# Mutating a minibinder against a Bacillaceae response regulator receiver

The target was a response regulator receiver from Bacillaceae.

Target sequence: MKKIQSFVMTEEEMRTLSNSLEYAWKNDNTLDQLERQKVKILLRDLQSQLPAEPCAISNTLTYSEHKIFTLLLKGVTNIEIAKILYISANTVKSHTKSIYNKLGVENRVDLIIKYKNVEGL

Starting binder: MYRIQFIEDKENDTLYLRFGKVGSPKVYQVSFPKKSGRSRAELRYALFMKDFLKENGAEIIEEDE

Structure prediction before any mutation:
Amino acid sequence: MKKIQSFVMTEEEMRTLSNSLEYAWKNDNTLDQLERQKVKILLRDLQSQLPAEPCAISNTLTYSEHKIFTLLLKGVTNIEIAKILYISANTVKSHTKSIYNKLGVENRVDLIIKYKNVEGL
Amino acid sequence: MYRIQFIEDKENDTLYLRFGKVGSPKVYQVSFPKKSGRSRAELRYALFMKDFLKENGAEIIEEDE
């Protein structure tokens, strides 16, 4: 008897999942050395289906920040981001400030200009 | 669009994970036999992935066999 559960997602949702798994793996103190290698291979196989993204972005932003970063690039307003992610507008503002600081930009326009041009990596 | 499938095979006591781009003939599959315990860490991460997908409102299509 087989039970099948299927999930369909956008490329951005898949990328968010991949980043969340990698963050969890990096911070997981319960894995021994062999287990860490096995999980790393699993994660790399999953990530192979995605376009490459700049390494600095993946290593710098938290899970929550990466979700907000993706929406900022699409031109989504902070109010709409709060609605989409089911968080307060103040939380979005705090995360946005952190994103700008970590990525060395001053505002949304600078962020879009800087990272829209590297999309084809 | 991407599709991820979690397939529980009770006959073999094994979880299969399939994923790929929708419309692509290339589909990646990995298995996690529950009996051996050798894939315990990978299985835990596969289940974390499923829980994450449920919490983010991804579309769910289920088929019982």
């Amino acid at each position: 008897m087989k039970k099948i559960q299927s999930f369909v997602m956008t490329e951005e949702e898949m990328r968010t999942l991949s980043n969340s798994l990698e963050y969890a793996w990096k911070n997981d103190n319960t894995l021994d050395q062999l287990e860490r290698q096995k999980v790393k291979i699993l994660l790399r196989d999953l990530q192979s289906q995605l376009p490459a993204e700049p390494c600095a972005i993946s290593n710098t932003l938290t899970y929550s920040e990466h979700k907000i970063f993706t929406l900022l690039l699409k031109g989504v307003t902070n109010i709409e981001i709060a609605k989409i992610l089911y968080i307060s507008a103040n939380t979005v503002k705090s995360h946005t400030k952190s994103i700008y600081n970590k990525l060395g930009v001053e505002n949304r326009v600078d962020l879009i200009i800087k990272y829209k041009n590297v999309e084809g990596l | 669009m991407y599709r991820i499938q979690f397939i529980e095979d009770k006959e073999n006591d094994t979880l299969y994970l399939r994923f790929g781009k929708v419309g692509s003939p290339k589909v990646y599959q990995v298995s996690f036999p529950k009996k051996s315990g050798r894939s315990r860490a990978e299985l835990r991460y596969a289940l974390f992935m499923k829980d994450f997908l449920k919490e983010n409102g991804a579309e769910i299509i289920e088929e019982d066999e």

All structures and effects on binding were computed, and none has been tested experimentally.

## Mutant 1

The binder received I4T, F48L and K50R. Its I4 had packed against target M9 and M14, F48 against target L21, and K50 against target F7 while hydrogen-bonding to target Q5. Predicted affinity was essentially unchanged, and the starting binder remained the parent sequence. L48 and R50 preserved their predecessors' contacts. T4 lost both methionines but kept the backbone hydrogen bond to target F7, suggesting that this packing was dispensable here.

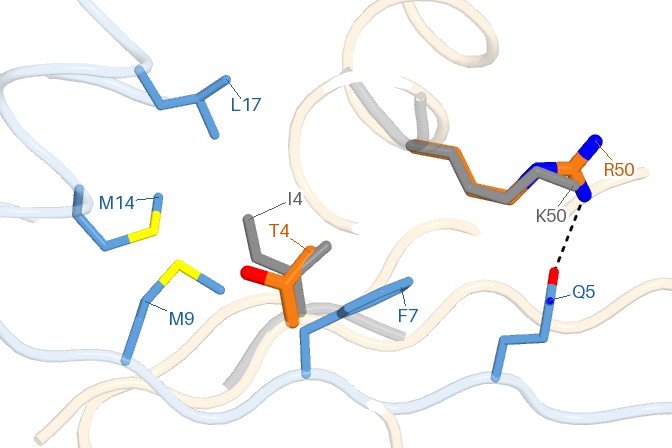
I4T and K50R near target Q5, F7, M9 and M14, with old side chains gray, new ones orange and target residues blue. The close-ups each come from a single predicted structure, whose polar contacts are dashed; a bond that most other predictions lack is treated as absent in the text.

## Mutant 2

I4Y, I7W and K54N replaced residues that had touched target M9 and M14, target K2 and I4, and target F7, respectively. The predicted effect was negative. Y4 additionally reached target F7 and L46, W7 lay along target M1 to K3, and N54 hydrogen-bonded to target Q5. Backbone pairing of the binder's first strand shifted, so the bulky aromatics may have distorted it despite adding contacts.

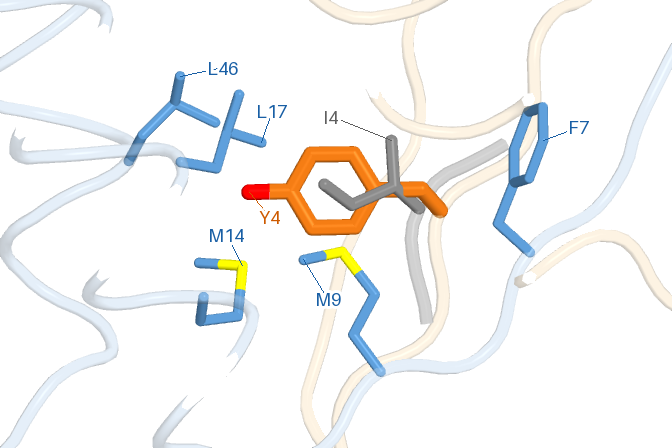
I4Y with target F7, M9, M14, L17 and L46.

## Mutant 3

Q5L and I61L changed two residues that had hydrogen-bonded to target S6, I61 through its backbone. This mutant was expected to bind about as well as the parent sequence and was not kept. L5 rested against target I4, while L61 made no stable contact. These bonds to target S6 appeared to be expendable.

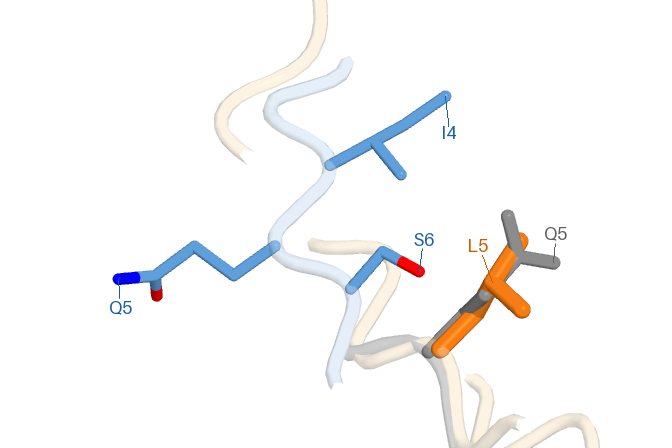
Q5L with target I4, Q5 and S6.

## Mutant 4

F6L was combined with K21N. Binder F6 had paired with the backbone of target Q5 and packed against target F7, whereas K21 only grazed target Q49. The result was expected to be a weaker binder. N21 had no lasting contact, and L6 kept the backbone bond but lost target F7, as did binder K50. Poorer burial of that aromatic ring was a plausible cause, although F6L was not tested alone.

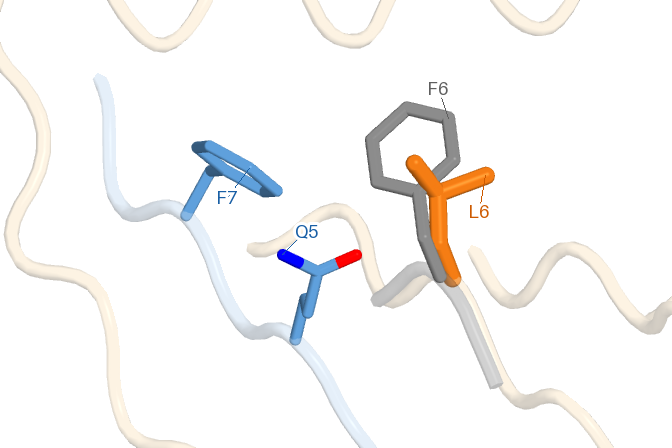
F6L with target Q5 and F7.

## Mutant 5

The mutations were D9E, A58L and I61N. Previously, D9 had touched target K2, A58 had touched target F7, and I61 had bonded to target S6. Predicted affinity barely moved, so the parent sequence stayed. E9 retained its contact. L58 and I60 took over the backbone bonds to target V8 and S6 from E59 and I61, a one-residue slip that suggested the binder's last strand could pair in either register.

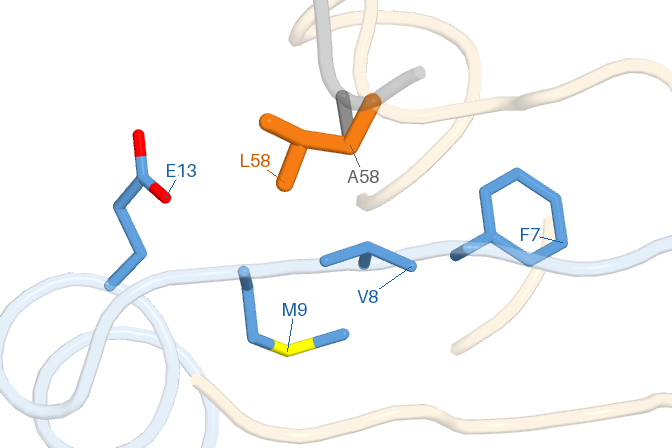
A58L with target F7, V8, M9 and E13.

## Mutant 6

K50R was paired with E63R. Binder K50 had contacted target Q5 and F7, and E63 had paired with target I4. The predicted effect was neutral, and neither mutation was retained. R50 only brushed its former partners and R63 lost steady contact, implying that neither set of interactions was critical.

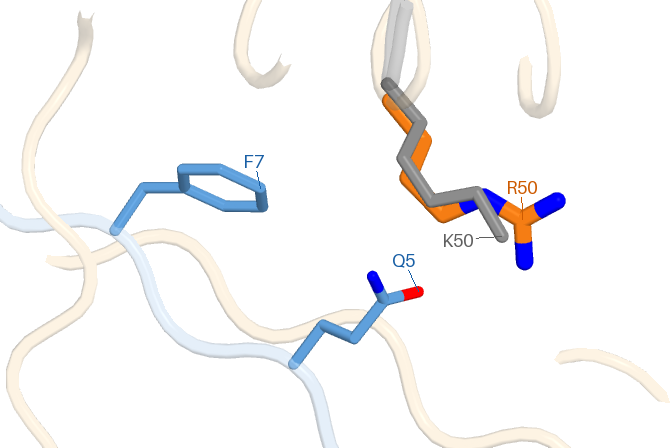
K50R with target Q5 and F7.

## Mutant 7

I61S and E63D shortened residues whose backbones had bonded to target S6 and I4, respectively. No appreciable change in affinity was predicted, and the parent sequence stood. S61 kept its backbone pairing, while D63 hardly reached target I4. Position 61 seemed not to need a large hydrophobic side chain.

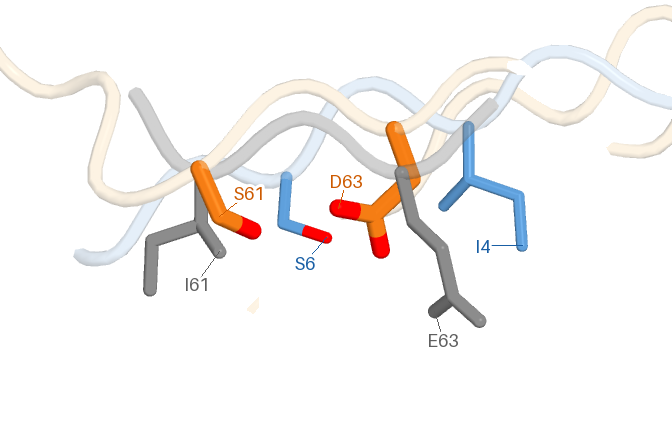
I61S and E63D with target I4 and S6.

## Mutant 8

This mutant carried Q5T, A41V and E65Q. Binder Q5 had hydrogen-bonded to target S6, A41 had touched target E35, and E65 had touched target K2. Its predicted affinity was similar to that of the parent sequence, which it did not replace. T5 preserved the hydrogen bond, Q65 made only glancing contacts, and V41 additionally reached target L31 and V39. That extra nonpolar packing either mattered little or was offset as the last strand slipped.

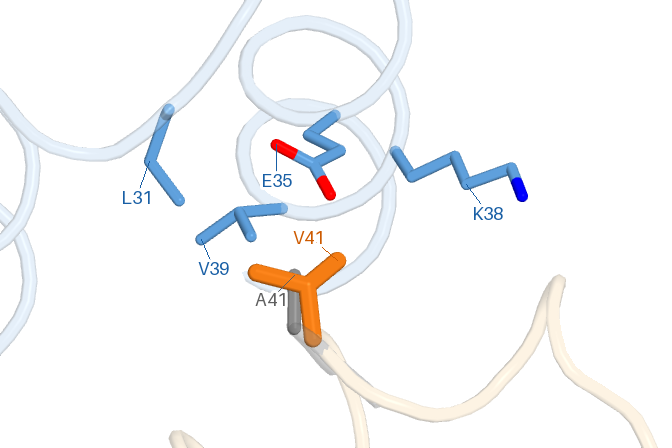
A41V with target L31, E35, K38 and V39.

## Mutant 9

K10R and K26R exchanged two loop lysines for arginine. K10 had formed a backbone bond with target M1, and K26 had skimmed target Q49. The predicted effect was negligible, leaving the parent sequence in place. R10 kept the bond and R26 made no steady contact, consistent with conservative changes at the interface margin.

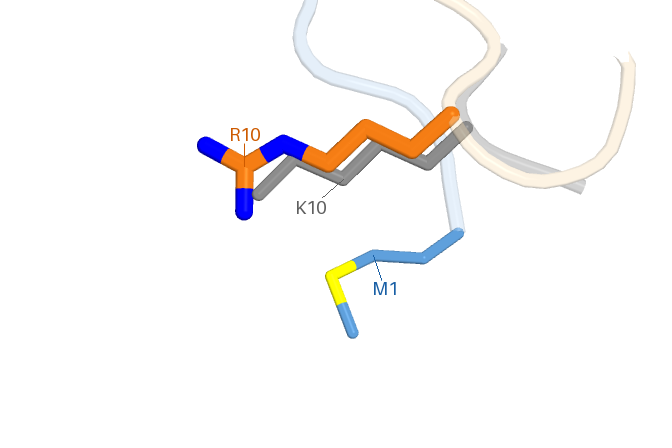
K10R with target M1.

## Mutant 10

F19L and E42S trimmed side chains that had packed against target D45, L46 and Q49, and target K38 and V39, respectively. Binding was expected to be about the same, and the mutant was set aside. L19 touched target M14 and Q49, while S42 largely withdrew. Leucine probably supplied enough hydrophobic bulk to replace the ring.

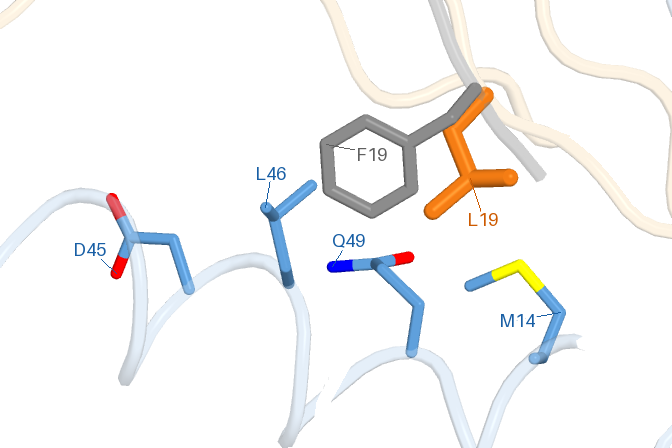
F19L with target M14, D45, L46 and Q49.

## Mutant 11

Y28K and E65W were introduced together. Binder Y28 had hydrogen-bonded to target D45, and E65 had lain against target K2. Predicted affinity was higher, and this mutant became the parent sequence. K28 formed a salt bridge with target D45, whereas W65 found no stable partner. Placing a positive charge against the carboxylate was the likeliest explanation, but the mutations were not separated and the last strand also shifted register.

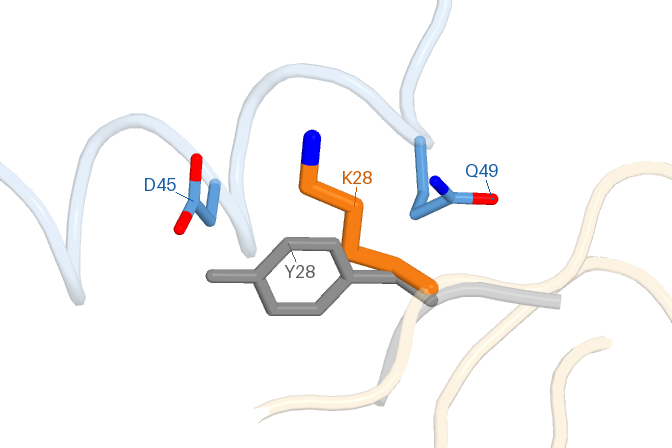
Y28K with target D45 and Q49.

## Mutant 12

The next mutations were E11K, I60F and I61S. In the new parent sequence, I60 had paired with target S6 and packed against target S6 and V8, while E11 and I61 only grazed target M1 and I4, respectively. The predicted effect was positive, and all three were carried forward. F60 packed against target Q5 and F7, binder S61 and E59 restored the original strand pairing, and K11 remained peripheral. Aromatic packing on target F7 may have helped, since I61S had earlier been part of a neutral mutant.

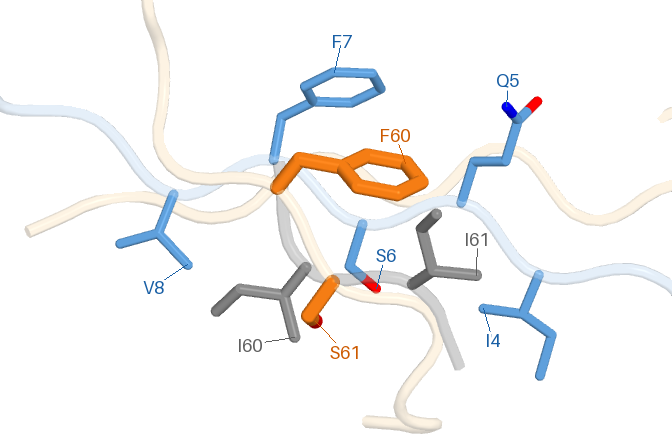
I60F and I61S with target I4, Q5, S6, F7 and V8.

## Mutant 13

M1L, Q5S and F6Y altered the first strand and its leading residue. Binder M1 had packed against target V8, M9 and T10, Q5 had bonded to target S6, and F6 had packed against target F7. Predicted affinity was much lower. L1 lost target M9, but S5 kept its hydrogen bond and Y6 its contacts. Farther away, binder F32 and R38 lost target L42 and K38. The local contacts hardly explained so large a drop, though burying the tyrosine hydroxyl could have been costly.

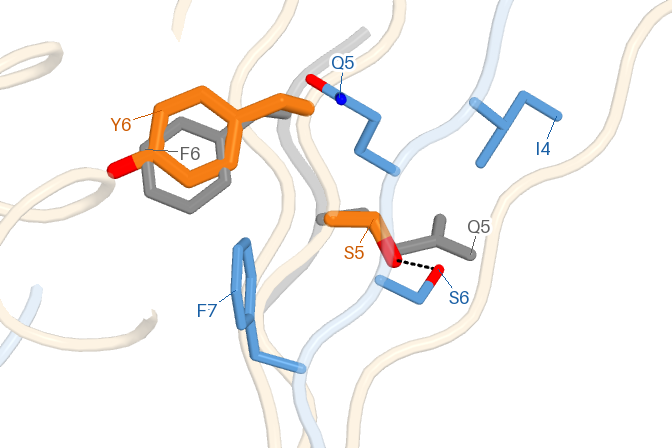
F6Y and Q5S with target I4, Q5, S6 and F7.

## Mutant 14

K26R, D64F and W65Q were combined. Binder K26 had barely reached target Q49, D64 had touched target I4, and W65 had lacked a steady contact. This was expected to be a stronger binder and was adopted as the parent sequence. F64 packed against target K3, and Q65 formed a backbone bond with target K2 while touching target I4. R26 stayed marginal, so the gain probably came from extending the paired strand to the binder's C-terminus.

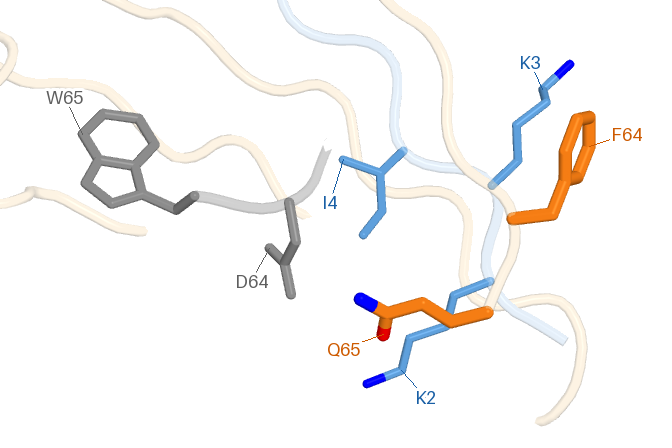
W65Q and D64F with target K2, K3 and I4, the old binder laid onto the new pose.

## Mutant 15

M1L and F6Y, at the positions touching target V8 to T10 and target F7, were joined by Y45L. Binder Y45 had packed against target A24, W25, L31 and V39 and hydrogen-bonded to target D28 and the backbone of A24. The predicted effect was strongly negative. L45 touched target L21, W25, V39 and L42 but, lacking a hydroxyl, made neither hydrogen bond. L1 again lost target M9, while Y6 kept its contacts. Because mutant 13 shared M1L and F6Y and also fell sharply, the loss could not be assigned to Y45L.

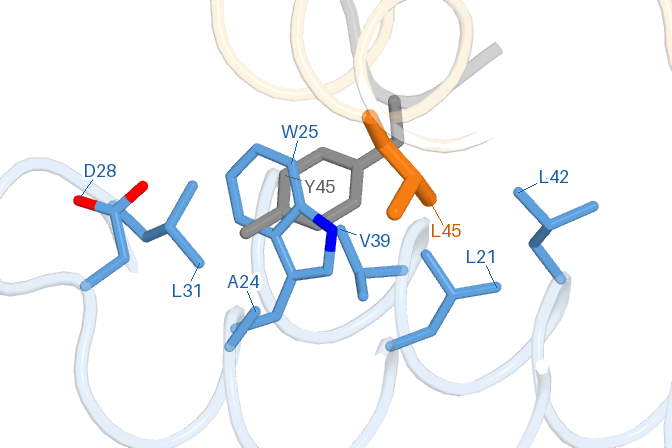
Y45L with target L21, A24, W25, D28, L31, V39 and L42.

## Mutant 16

The binder received D9E, F52Q and E59F. Its D9 had touched target K2, F52 had covered target T16, L17 and S20, and E59 had paired with target V8. A weaker binder was predicted. E9 kept its contact and F59 added packing on target V8, but Q52 scarcely reached the target helix. With D9E previously tolerated, losing the hydrophobic cover over target L17 was the likeliest cause.

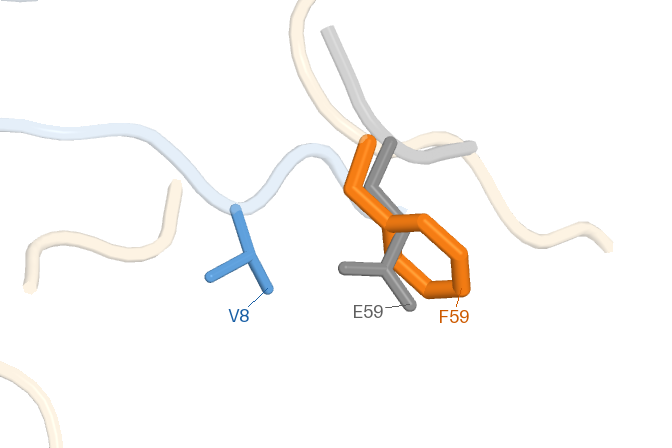
E59F with target V8.

## Final design

Mutant 14 was the best overall, with a confidently modeled interface and much higher predicted affinity than the starting binder. It carried E11K, K26R, Y28K, I60F, I61S, D64F and E65Q.

Final binder: MYRIQFIEDKKNDTLYLRFGKVGSPRVKQVSFPKKSGRSRAELRYALFMKDFLKENGAEFSEEFQ

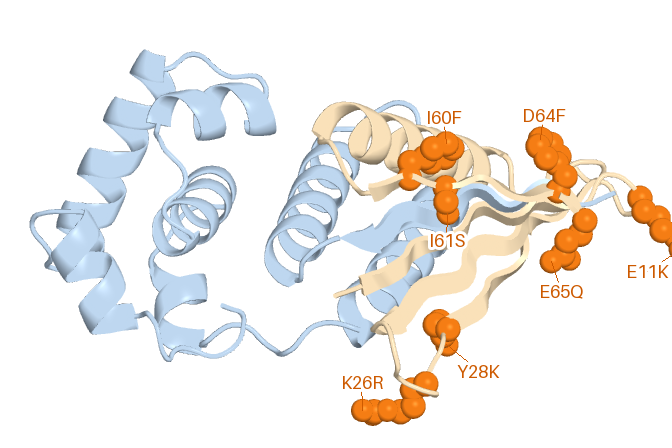
The final complex, with the target pale blue, the binder pale orange and side chains that differ from the start as orange spheres.

## What the predictions favored

The predictions favored a binder that paired with both edges of the target's N-terminal strand, using binder residues 2 to 10 on one side and 59 to 65 on the other. Side chains at binder positions 5, 61 and 63 were fairly permissive. The best design surrounded target F7 with binder F6, L53 and F60, placed F64 against target K3, and set a positive charge at binder position 28 against target D45.

On the target's helices, the favored arrangement was hydrophobic packing from binder F48, M49 and F52 over target L17 and L21, with binder Y45 and R44 engaging target D28. Leucine was tolerated at binder positions 19 and 48.

The changes to avoid, all inferred from combined mutations, were bulky aromatics at binder positions 4 and 7, leucine at 6, a polar residue at 52, and especially M1L together with F6Y.